# Designing a minibinder against a bacterial VOC domain protein

The target is a bacterial protein containing a VOC (vicinal oxygen chelate) domain, and the sequence shown may be only one domain of it.

Target sequence: MNLGYVIIYVADVPETLSFYEKAFGIKQRFLHESNQYAEMETGQTALAFANENFVTFAQQLRRNRTTEQSPGVEIAFVADDVEKAFNHAISAGATEVLKPTQKPWGQIVSYVRDLNGFLVEICSAIEV

The site of interest on the target combines strand residues, including Y5, I7, F30, Y37, E39 and A46, with loop residues, including H32, E33, S34, Q36 and the stretch from N53 to T56.

The binder has 63 residues, with two helices and an acidic tail.

Starting design: SMSVEELREILESLQRSVEEAKRKGDPSAAQRLQIAAEGALQRLQEAIEEEEGGGDEDEEEEQ

Predicted starting complex, target first:
């Protein structure tokens, strides 16, 4: 069994896609012509956005909103320069959660919320 | 809100993409797109029911 894909359900797919390109530098793979589904270019495991109202189990989903607590899930992007990437994300409209902080094992970590209030980590690679 | 016509077009577009993914031998993509297509179908059915129900209200506004 392999991790096939991750889907984040959102209110506006094209807007979310544009935000991730601008704030985190992740390129789109495609935006479906319906505007209700998109994938980011994240390698073998796709990061996808889908319209939160276009699933049969929509009533079971808590909506991602900036006025609500983030869900107990995060996405982590690895960056060469965490401080620069974090500051860029903030300037693009992400909300600060934790400024870049070096951990005892040497990794630099930081946290923001995306335009929908979803938790995103920007961190350095773990040195081996 | 989307109209019945807009929802029908979205559903048809998603269904075409599901079939294309199947023809290209990409069942994972077909499954992801099928989830959205089933959601669009449900939204279309709800919109059709609203139009049928909404039509009856005009006859009761005389009072």
């Amino acid at each position: 069994m392999n991790l096939g894909y991750v889907i984040i359900y959102v209110a506006d797919v094209p807007e979310t896609l544009s935000f991730y390109e601008k704030a985190f530098g992740i390129k789109q793979r495609f935006l479906h012509e319906s505007n209700q589904y998109a994938e980011m270019e994240t390698g073998q495991t796709a990061l996808a956005f889908a319209n939160e109202n276009f699933v049969t189990f929509a009533q079971q989903l808590r909506r991602n909103r900036t006025t609500e607590q983030s869900p107990g899930v995060e996405i982590a992007f690895v960056a060469d320069d965490v401080e620069k990437a974090f500051n860029h994300a903030i300037s693009a409209g992400a909300t600060e959660v934790l400024k870049p902080t070096q951990k005892p094992w040497g990794q630099i970590v930081s946290y923001v919320r995306d335009l929908n209030g979803f938790l995103v980590e920007i961190c350095s690679a773990i040195e081996v | 809100s989307m109209s019945v016509e807009e929802l029908r077009e979205i559903l048809e577009s998603l269904q075409r993409s599901v079939e294309e993914a199947k023809r290209k031998g990409d069942p994972s993509a077909a499954q992801r797109l099928q989830i959205a297509a089933e959601g669009a179908l449900q939204r279309l059915q709800e919109a059709i029911e609203e139009e049928e129900g909404g039509g009856d209200e005009d006859e009761e506004e005389e009072q």

All structures and binding changes here are computed predictions, and none has been observed in an experiment. The starting design has no reliably modelled position on the target. Each mutant is made from the best design so far and compared with it, and every mutation is in the binder.

1. What does R16→Q do in the first helix? It is predicted to leave binding about the same. Glutamine keeps a long polar side chain but gives up the positive charge. Neither version can be placed on the target with confidence, so there are no contacts to compare, and R16 stays.

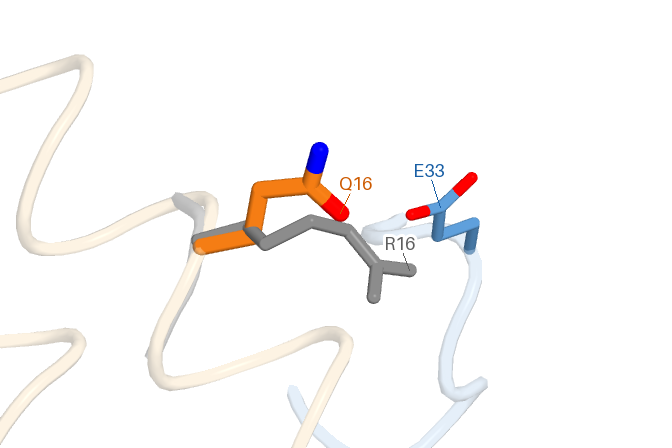
R16→Q beside target E33, with the old side chain in gray, the new one in orange and the target's residues in blue. These views use one predicted model apiece and draw its polar contacts as dashes; a bond that most other predictions lack is treated as absent in the text.

2. How do I35→Y and E38→V fare together in the second helix? The pair is predicted to impair binding. One mutation puts a large aromatic ring in place of a branched side chain, and the other replaces an acid with a small hydrophobic group. The binder still lacks a dependable pose, and neither mutation can be singled out. Both are dropped.

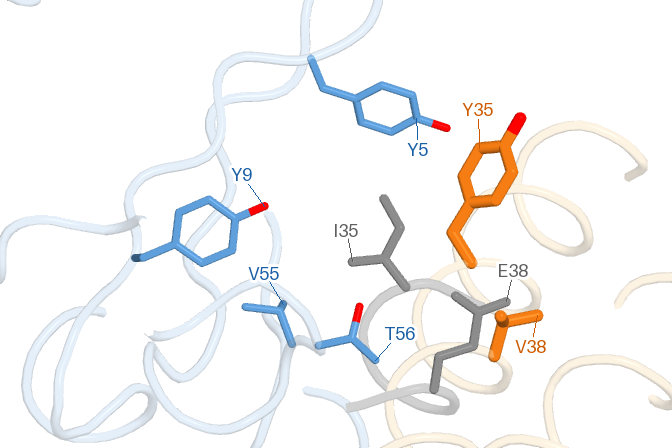
I35→Y and E38→V, shown with target Y5, Y9, V55 and T56.

3. Can lysine stand in for arginine in the second helix, as R32→K? This mutant is predicted to impair binding. The charge survives, but the flat guanidinium group, which can donate several hydrogen bonds, becomes a single amine. That difference may matter, although no trustworthy contacts are available to show it. R32 is retained.

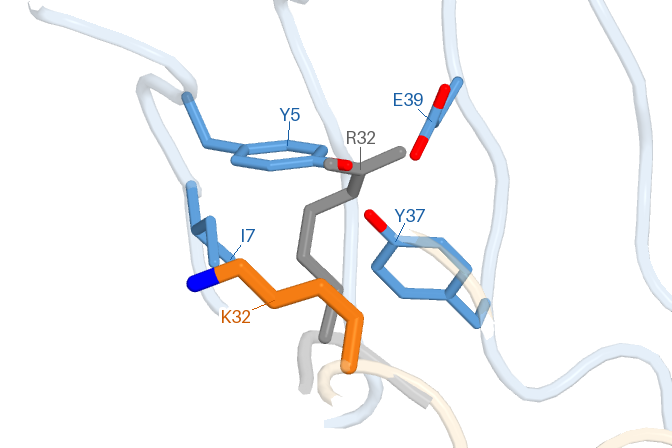
R32→K near target Y5, I7, Y37 and E39.

4. What comes of A40→L, further along the same helix? The larger side chain is predicted to impair binding. Leucine offers more hydrophobic surface than alanine but also needs more room. With the placement uncertain before and after, crowding is only a guess. The starting design remains the best design so far.

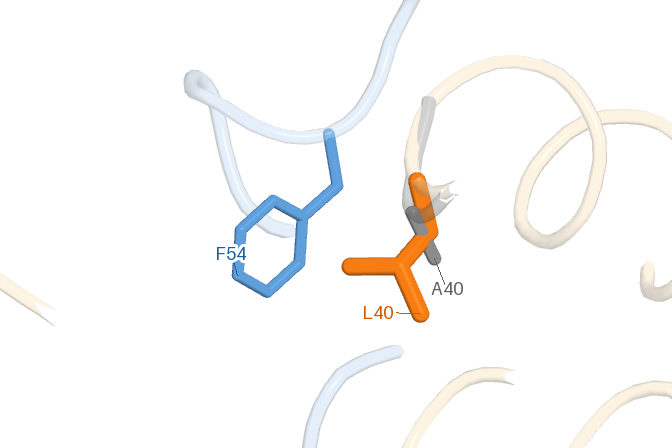
A40→L next to target F54.

5. Does S28→G matter, near the beginning of the second helix? Predicted binding is essentially unchanged. Glycine removes a hydroxyl-bearing side chain and makes the backbone more flexible, but the binder's position on the target stays unresolved. The mutation is not kept.

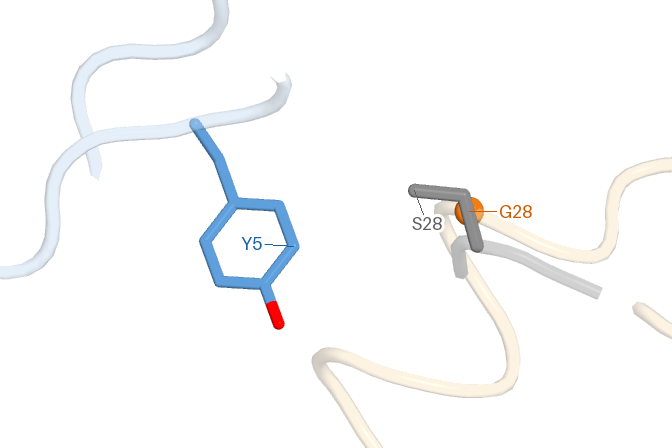
S28→G, drawn with target Y5.

6. What happens when R32→E is combined with Q42→F? Together they are predicted to impair binding. Both lie in the second helix, where the first reverses a charge and the second trades a polar amide for an aromatic ring. The result fits a preference for arginine at 32, but with two mutations and no reliable pose the cause stays open. Neither is adopted.

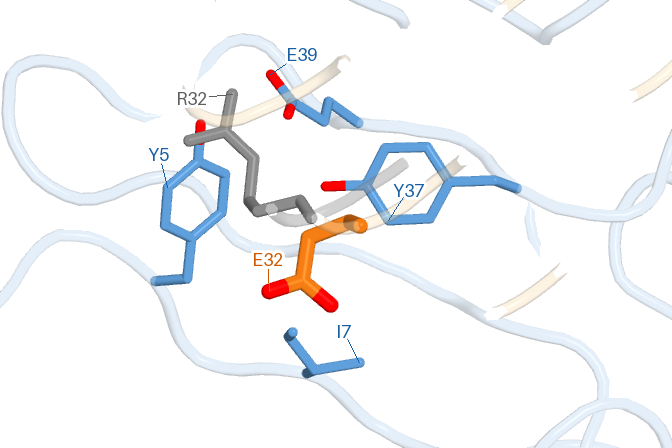
R32→E among target Y5, I7, Y37 and E39.

7. What about L14→F in the first helix with E38→D in the second? This mutant is predicted to improve binding, and the binder now takes up a well-defined position. Its F14 lies against target H32, S34, Q36 and Y37, while its D38 only grazes target T56. A flat ring suits a patch lined by histidine and tyrosine, so F14 is the likelier contributor, though the pair does not prove it. Both mutations enter the best design so far.

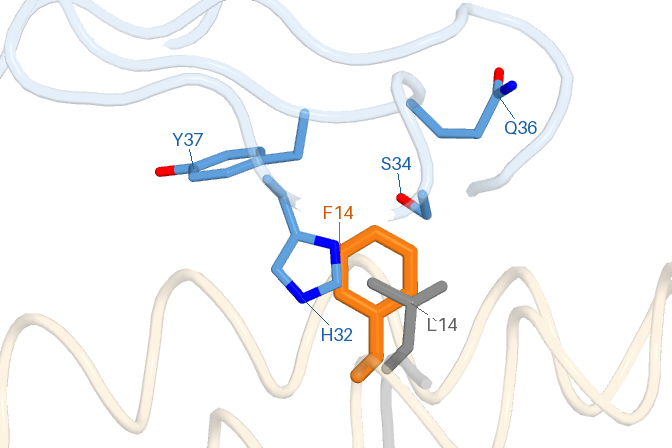
L14→F with target H32, S34, Q36 and Y37.

8. Does E61→D in the tail make a difference? Binding is predicted to stay much as it is. The side chain becomes shorter and remains acidic, and neither version touches the target consistently. Elsewhere, binder R43 loses a hydrogen bond to the backbone of target N53, at no evident cost. E61 stays.

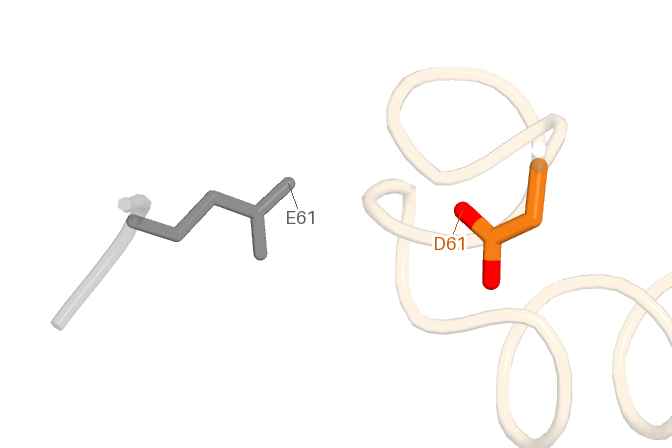
E61→D, with the old binder laid onto the new pose and no target residue close enough to draw.

9. How does the second helix respond to R32→K together with R43→L? The double mutant is predicted to impair binding, and its pose becomes uncertain. Beforehand, binder R32 rests on target Y5, hydrogen-bonds to Y37 and forms a salt bridge with E39, despite the like charge of target R29 nearby. Binder R43 lies on target F54 and hydrogen-bonds to the backbone of N53. Lysine may be unable to serve all of R32's partners at once, and leucine's side chain cannot hydrogen-bond, but the two effects are not separated. Both arginines remain.

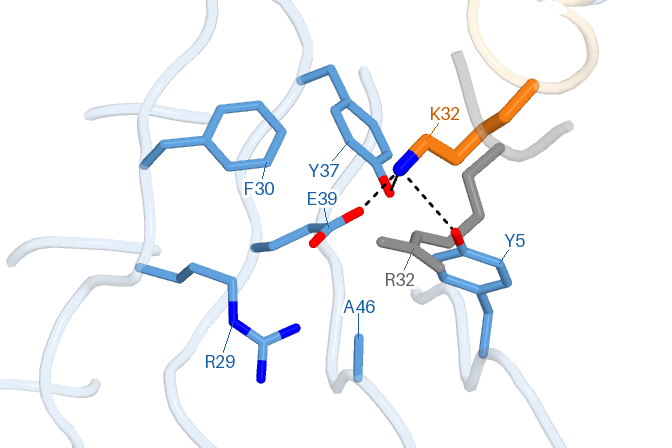
R32→K surrounded by target Y5, R29, F30, Y37, E39 and A46.

10. What does an added hydroxyl do in F14→Y? It is predicted to impair binding. Phenylalanine sits against target H32, S34, Q36 and Y37, whereas the tyrosine mutant cannot be placed with confidence. The hydroxyl lengthens the side chain and needs a hydrogen-bond partner when buried, so it may lack either space or a partner here. F14 is kept.

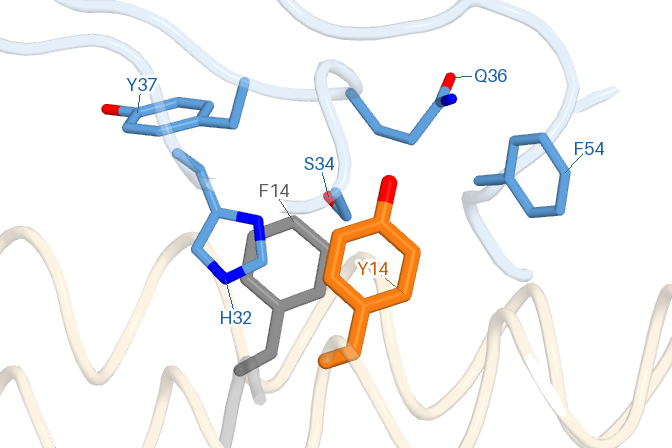
F14→Y near target H32, S34, Q36, Y37 and F54.

11. What is the effect of R43→K on its own? Little change in binding is predicted. Lysine loses arginine's hydrogen bond to the backbone of target N53 but lies against N53 and F54, while binder I35 slips off target Y5. As in mutant 8, that hydrogen bond appears dispensable. A long, flexible side chain resting on F54 may be enough. The design keeps R43.

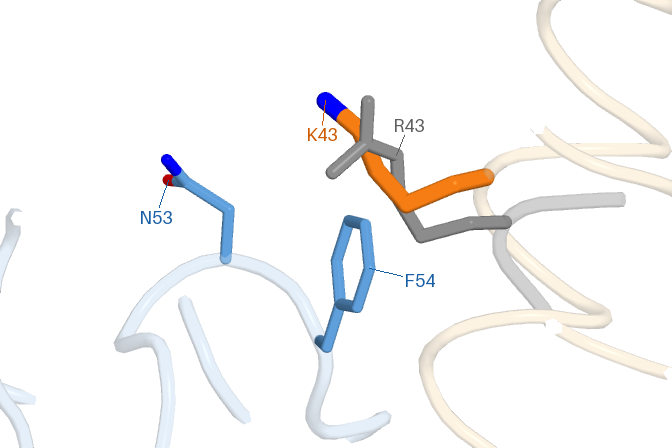
R43→K beside target N53 and F54.

12. How do L7→F and S13→T fare in the first helix? They are predicted to impair binding. Binder L7 originally contacts target F54 and binder S13 contacts target E33, but the mutant has no dependable pose. Both replacements are bulkier, and threonine is also less suited to a helix. Either could disturb the fit, and both are discarded.

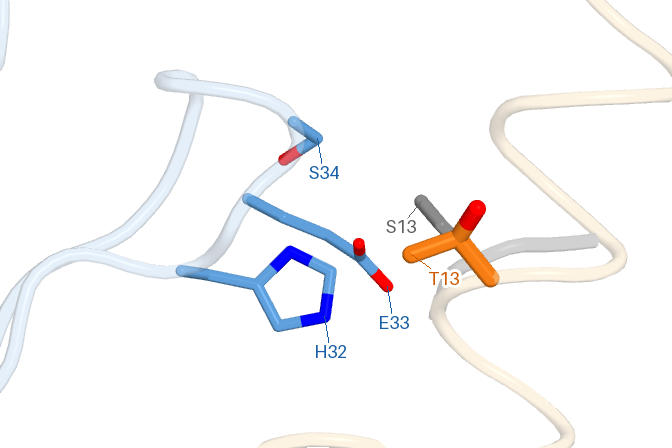
S13→T with target H32, E33 and S34.

13. What follows from L33→F in the second helix? This single mutation is predicted to improve binding greatly. Leucine touches only target Y37, whereas phenylalanine reaches F30 and H32 as well, probably filling this aromatic patch more completely. Binder I10 gains contact with target Q36, and binder I35 loses contact with target Y5. Binder R32 shifts onto target I7, escaping the positive charge of target R29 but giving up its salt bridge with E39. F33 joins the best design so far.

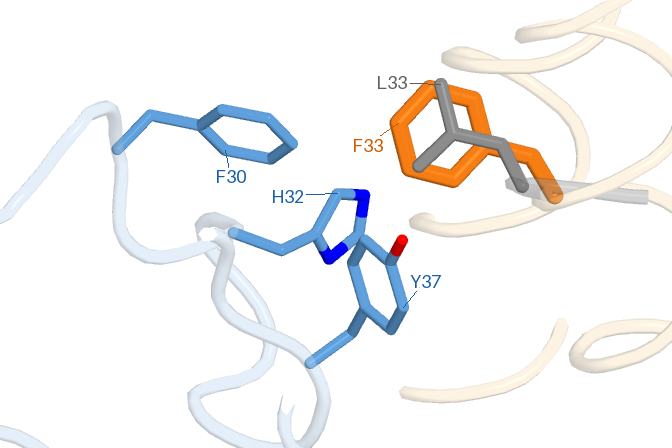
L33→F against target F30, H32 and Y37.

14. What happens with F14→L in the first helix and G39→L in the second? The combination is predicted to impair binding severely, and the binder no longer settles in a clear position. The first mutation removes the ring that meets target H32, S34, Q36 and Y37. The second adds bulk where glycine just brushes target F54, V55 and T56. Lost packing and new crowding are both plausible, and their shares are unknown. F14 and G39 stay.

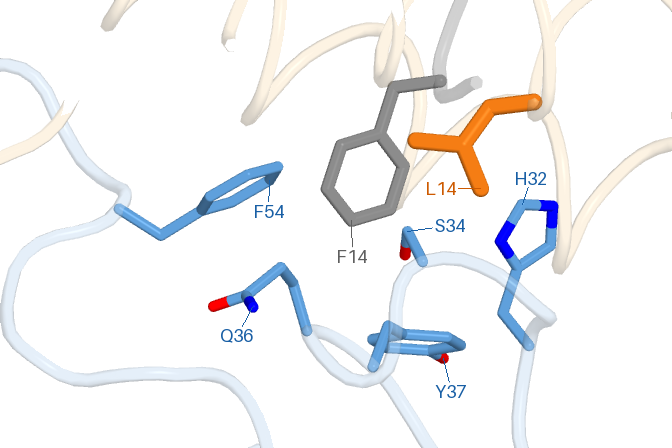
F14→L, shown with target H32, S34, Q36, Y37 and F54.

15. What does A36→V do in the middle of the second helix? It is predicted to improve binding. Alanine hardly reaches target F54, while valine makes firm contact with it, suggesting that the extra methyl groups fill a small gap. Binder R32 also leaves target I7, hydrogen-bonds to Y37 and recovers its salt bridge with E39, which may contribute. V36 is carried forward.

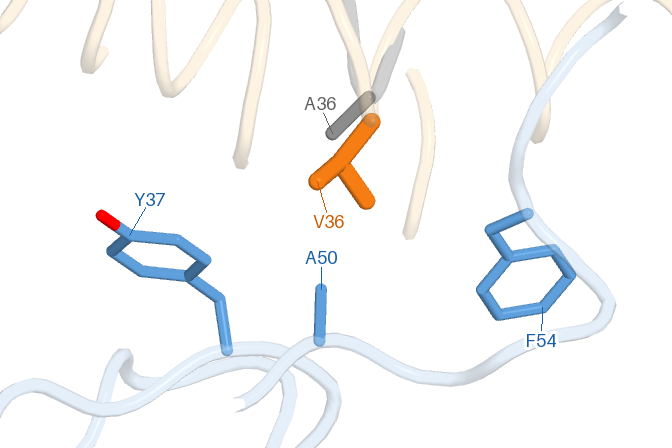
A36→V among target Y37, A50 and F54.

16. How do A29→L and A40→V work out at separate points on the second helix? The pair is predicted to improve binding. Binder A29 has no lasting contact, but leucine reaches target F30, and V40 sits against target F54 where alanine only skims it. Binder V36 moves from F54 to target Y37, binder I10 leaves F54, and binder Q42 gains a hydrogen bond to the backbone of target T56. Both mutations are kept, though neither can take sole credit. Leucine at 40 fares poorly in mutant 4, so valine may be a better size, but the backgrounds differ.

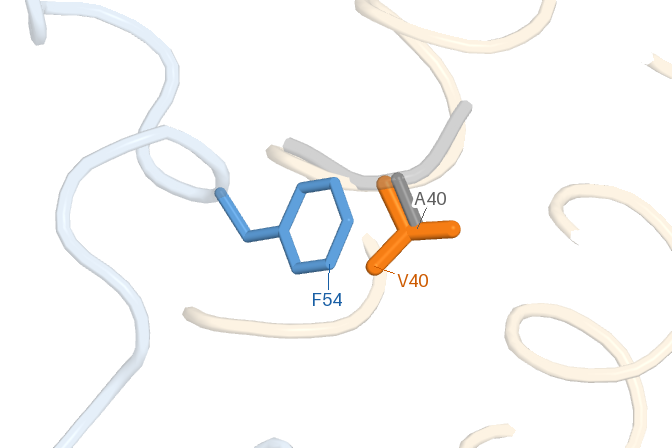
A40→V beside target F54.

17. What does a large ring do in R43→W? Tryptophan is predicted to impair binding. Arginine lies against target F54, and tryptophan touches both F54 and N53, so the contacts do not explain the loss. Since lysine is tolerated in mutant 11, this position may prefer a flexible, positively charged side chain. R43 stays.

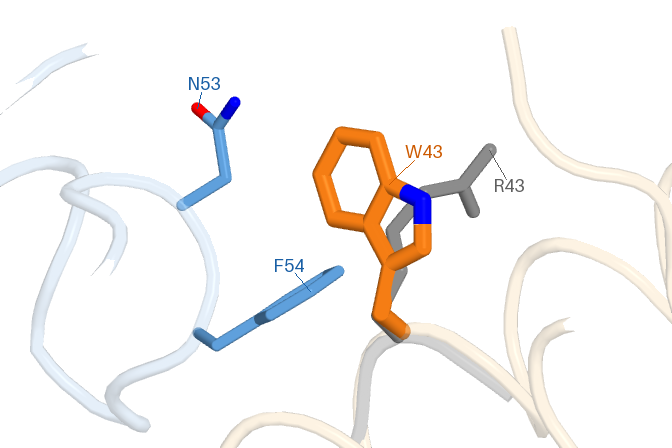
R43→W near target N53 and F54.

The best design overall is mutant 16, which carries L14→F, A29→L, L33→F, A36→V, E38→D and A40→V. It is predicted to bind far better than the starting design, and its interface is modelled with confidence.

Final design: SMSVEELREILESFQRSVEEAKRKGDPSLAQRFQIVADGVLQRLQEAIEEEEGGGDEDEEEEQ

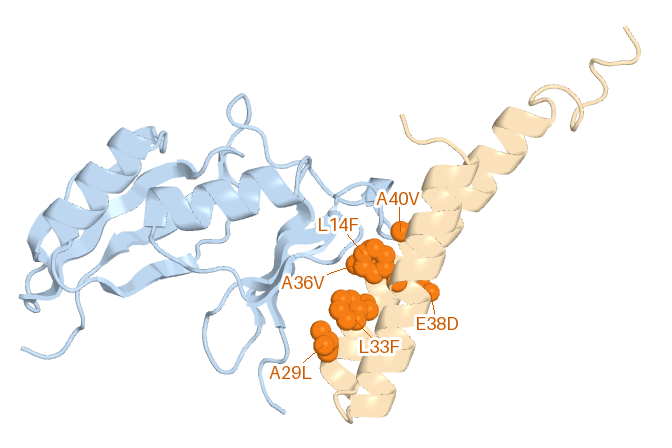
The whole final complex, with the target in pale blue, the binder in pale orange and the side chains that differ from the start as orange spheres.

For this target, the predictions favor a hydrophobic binder face built around phenylalanines at 14 and 33. Binder F14 meets target H32, S34, Q36 and Y37, and binder F33 covers target F30, H32 and Y37. L33→F has the clearest support, as a large predicted gain from a single mutation. Around these rings, moderately sized aliphatic residues are favored: V36 on target Y37, V40 on target F54 and L29 on target F30, the latter two tested only together. Binder M2 and L7 add packing on target F54, and binder I35 on target Y5.

Among polar positions, the predictions favor arginine at 32, which pairs with target E39, hydrogen-bonds to Y37 and lies on Y5 and A46. Binder position 43, on target F54, accepts arginine or lysine. The final model also has a salt bridge from binder R16 to target E33, and hydrogen bonds from binder S17, Q31 and Q42 to target H32, Y5 and the T56 backbone, respectively. Their individual worth in this design is untested.

The predictions argue against tyrosine at 14, lysine at 32, tryptophan at 43 and, in the starting design, leucine at 40. Added bulk at 7, 13 or 39 is suspect, though each was tried only alongside another mutation. Enlarging a side chain is favored where it fills a gap beside the target's aromatic rings, and extra contact alone does not ensure better predicted binding.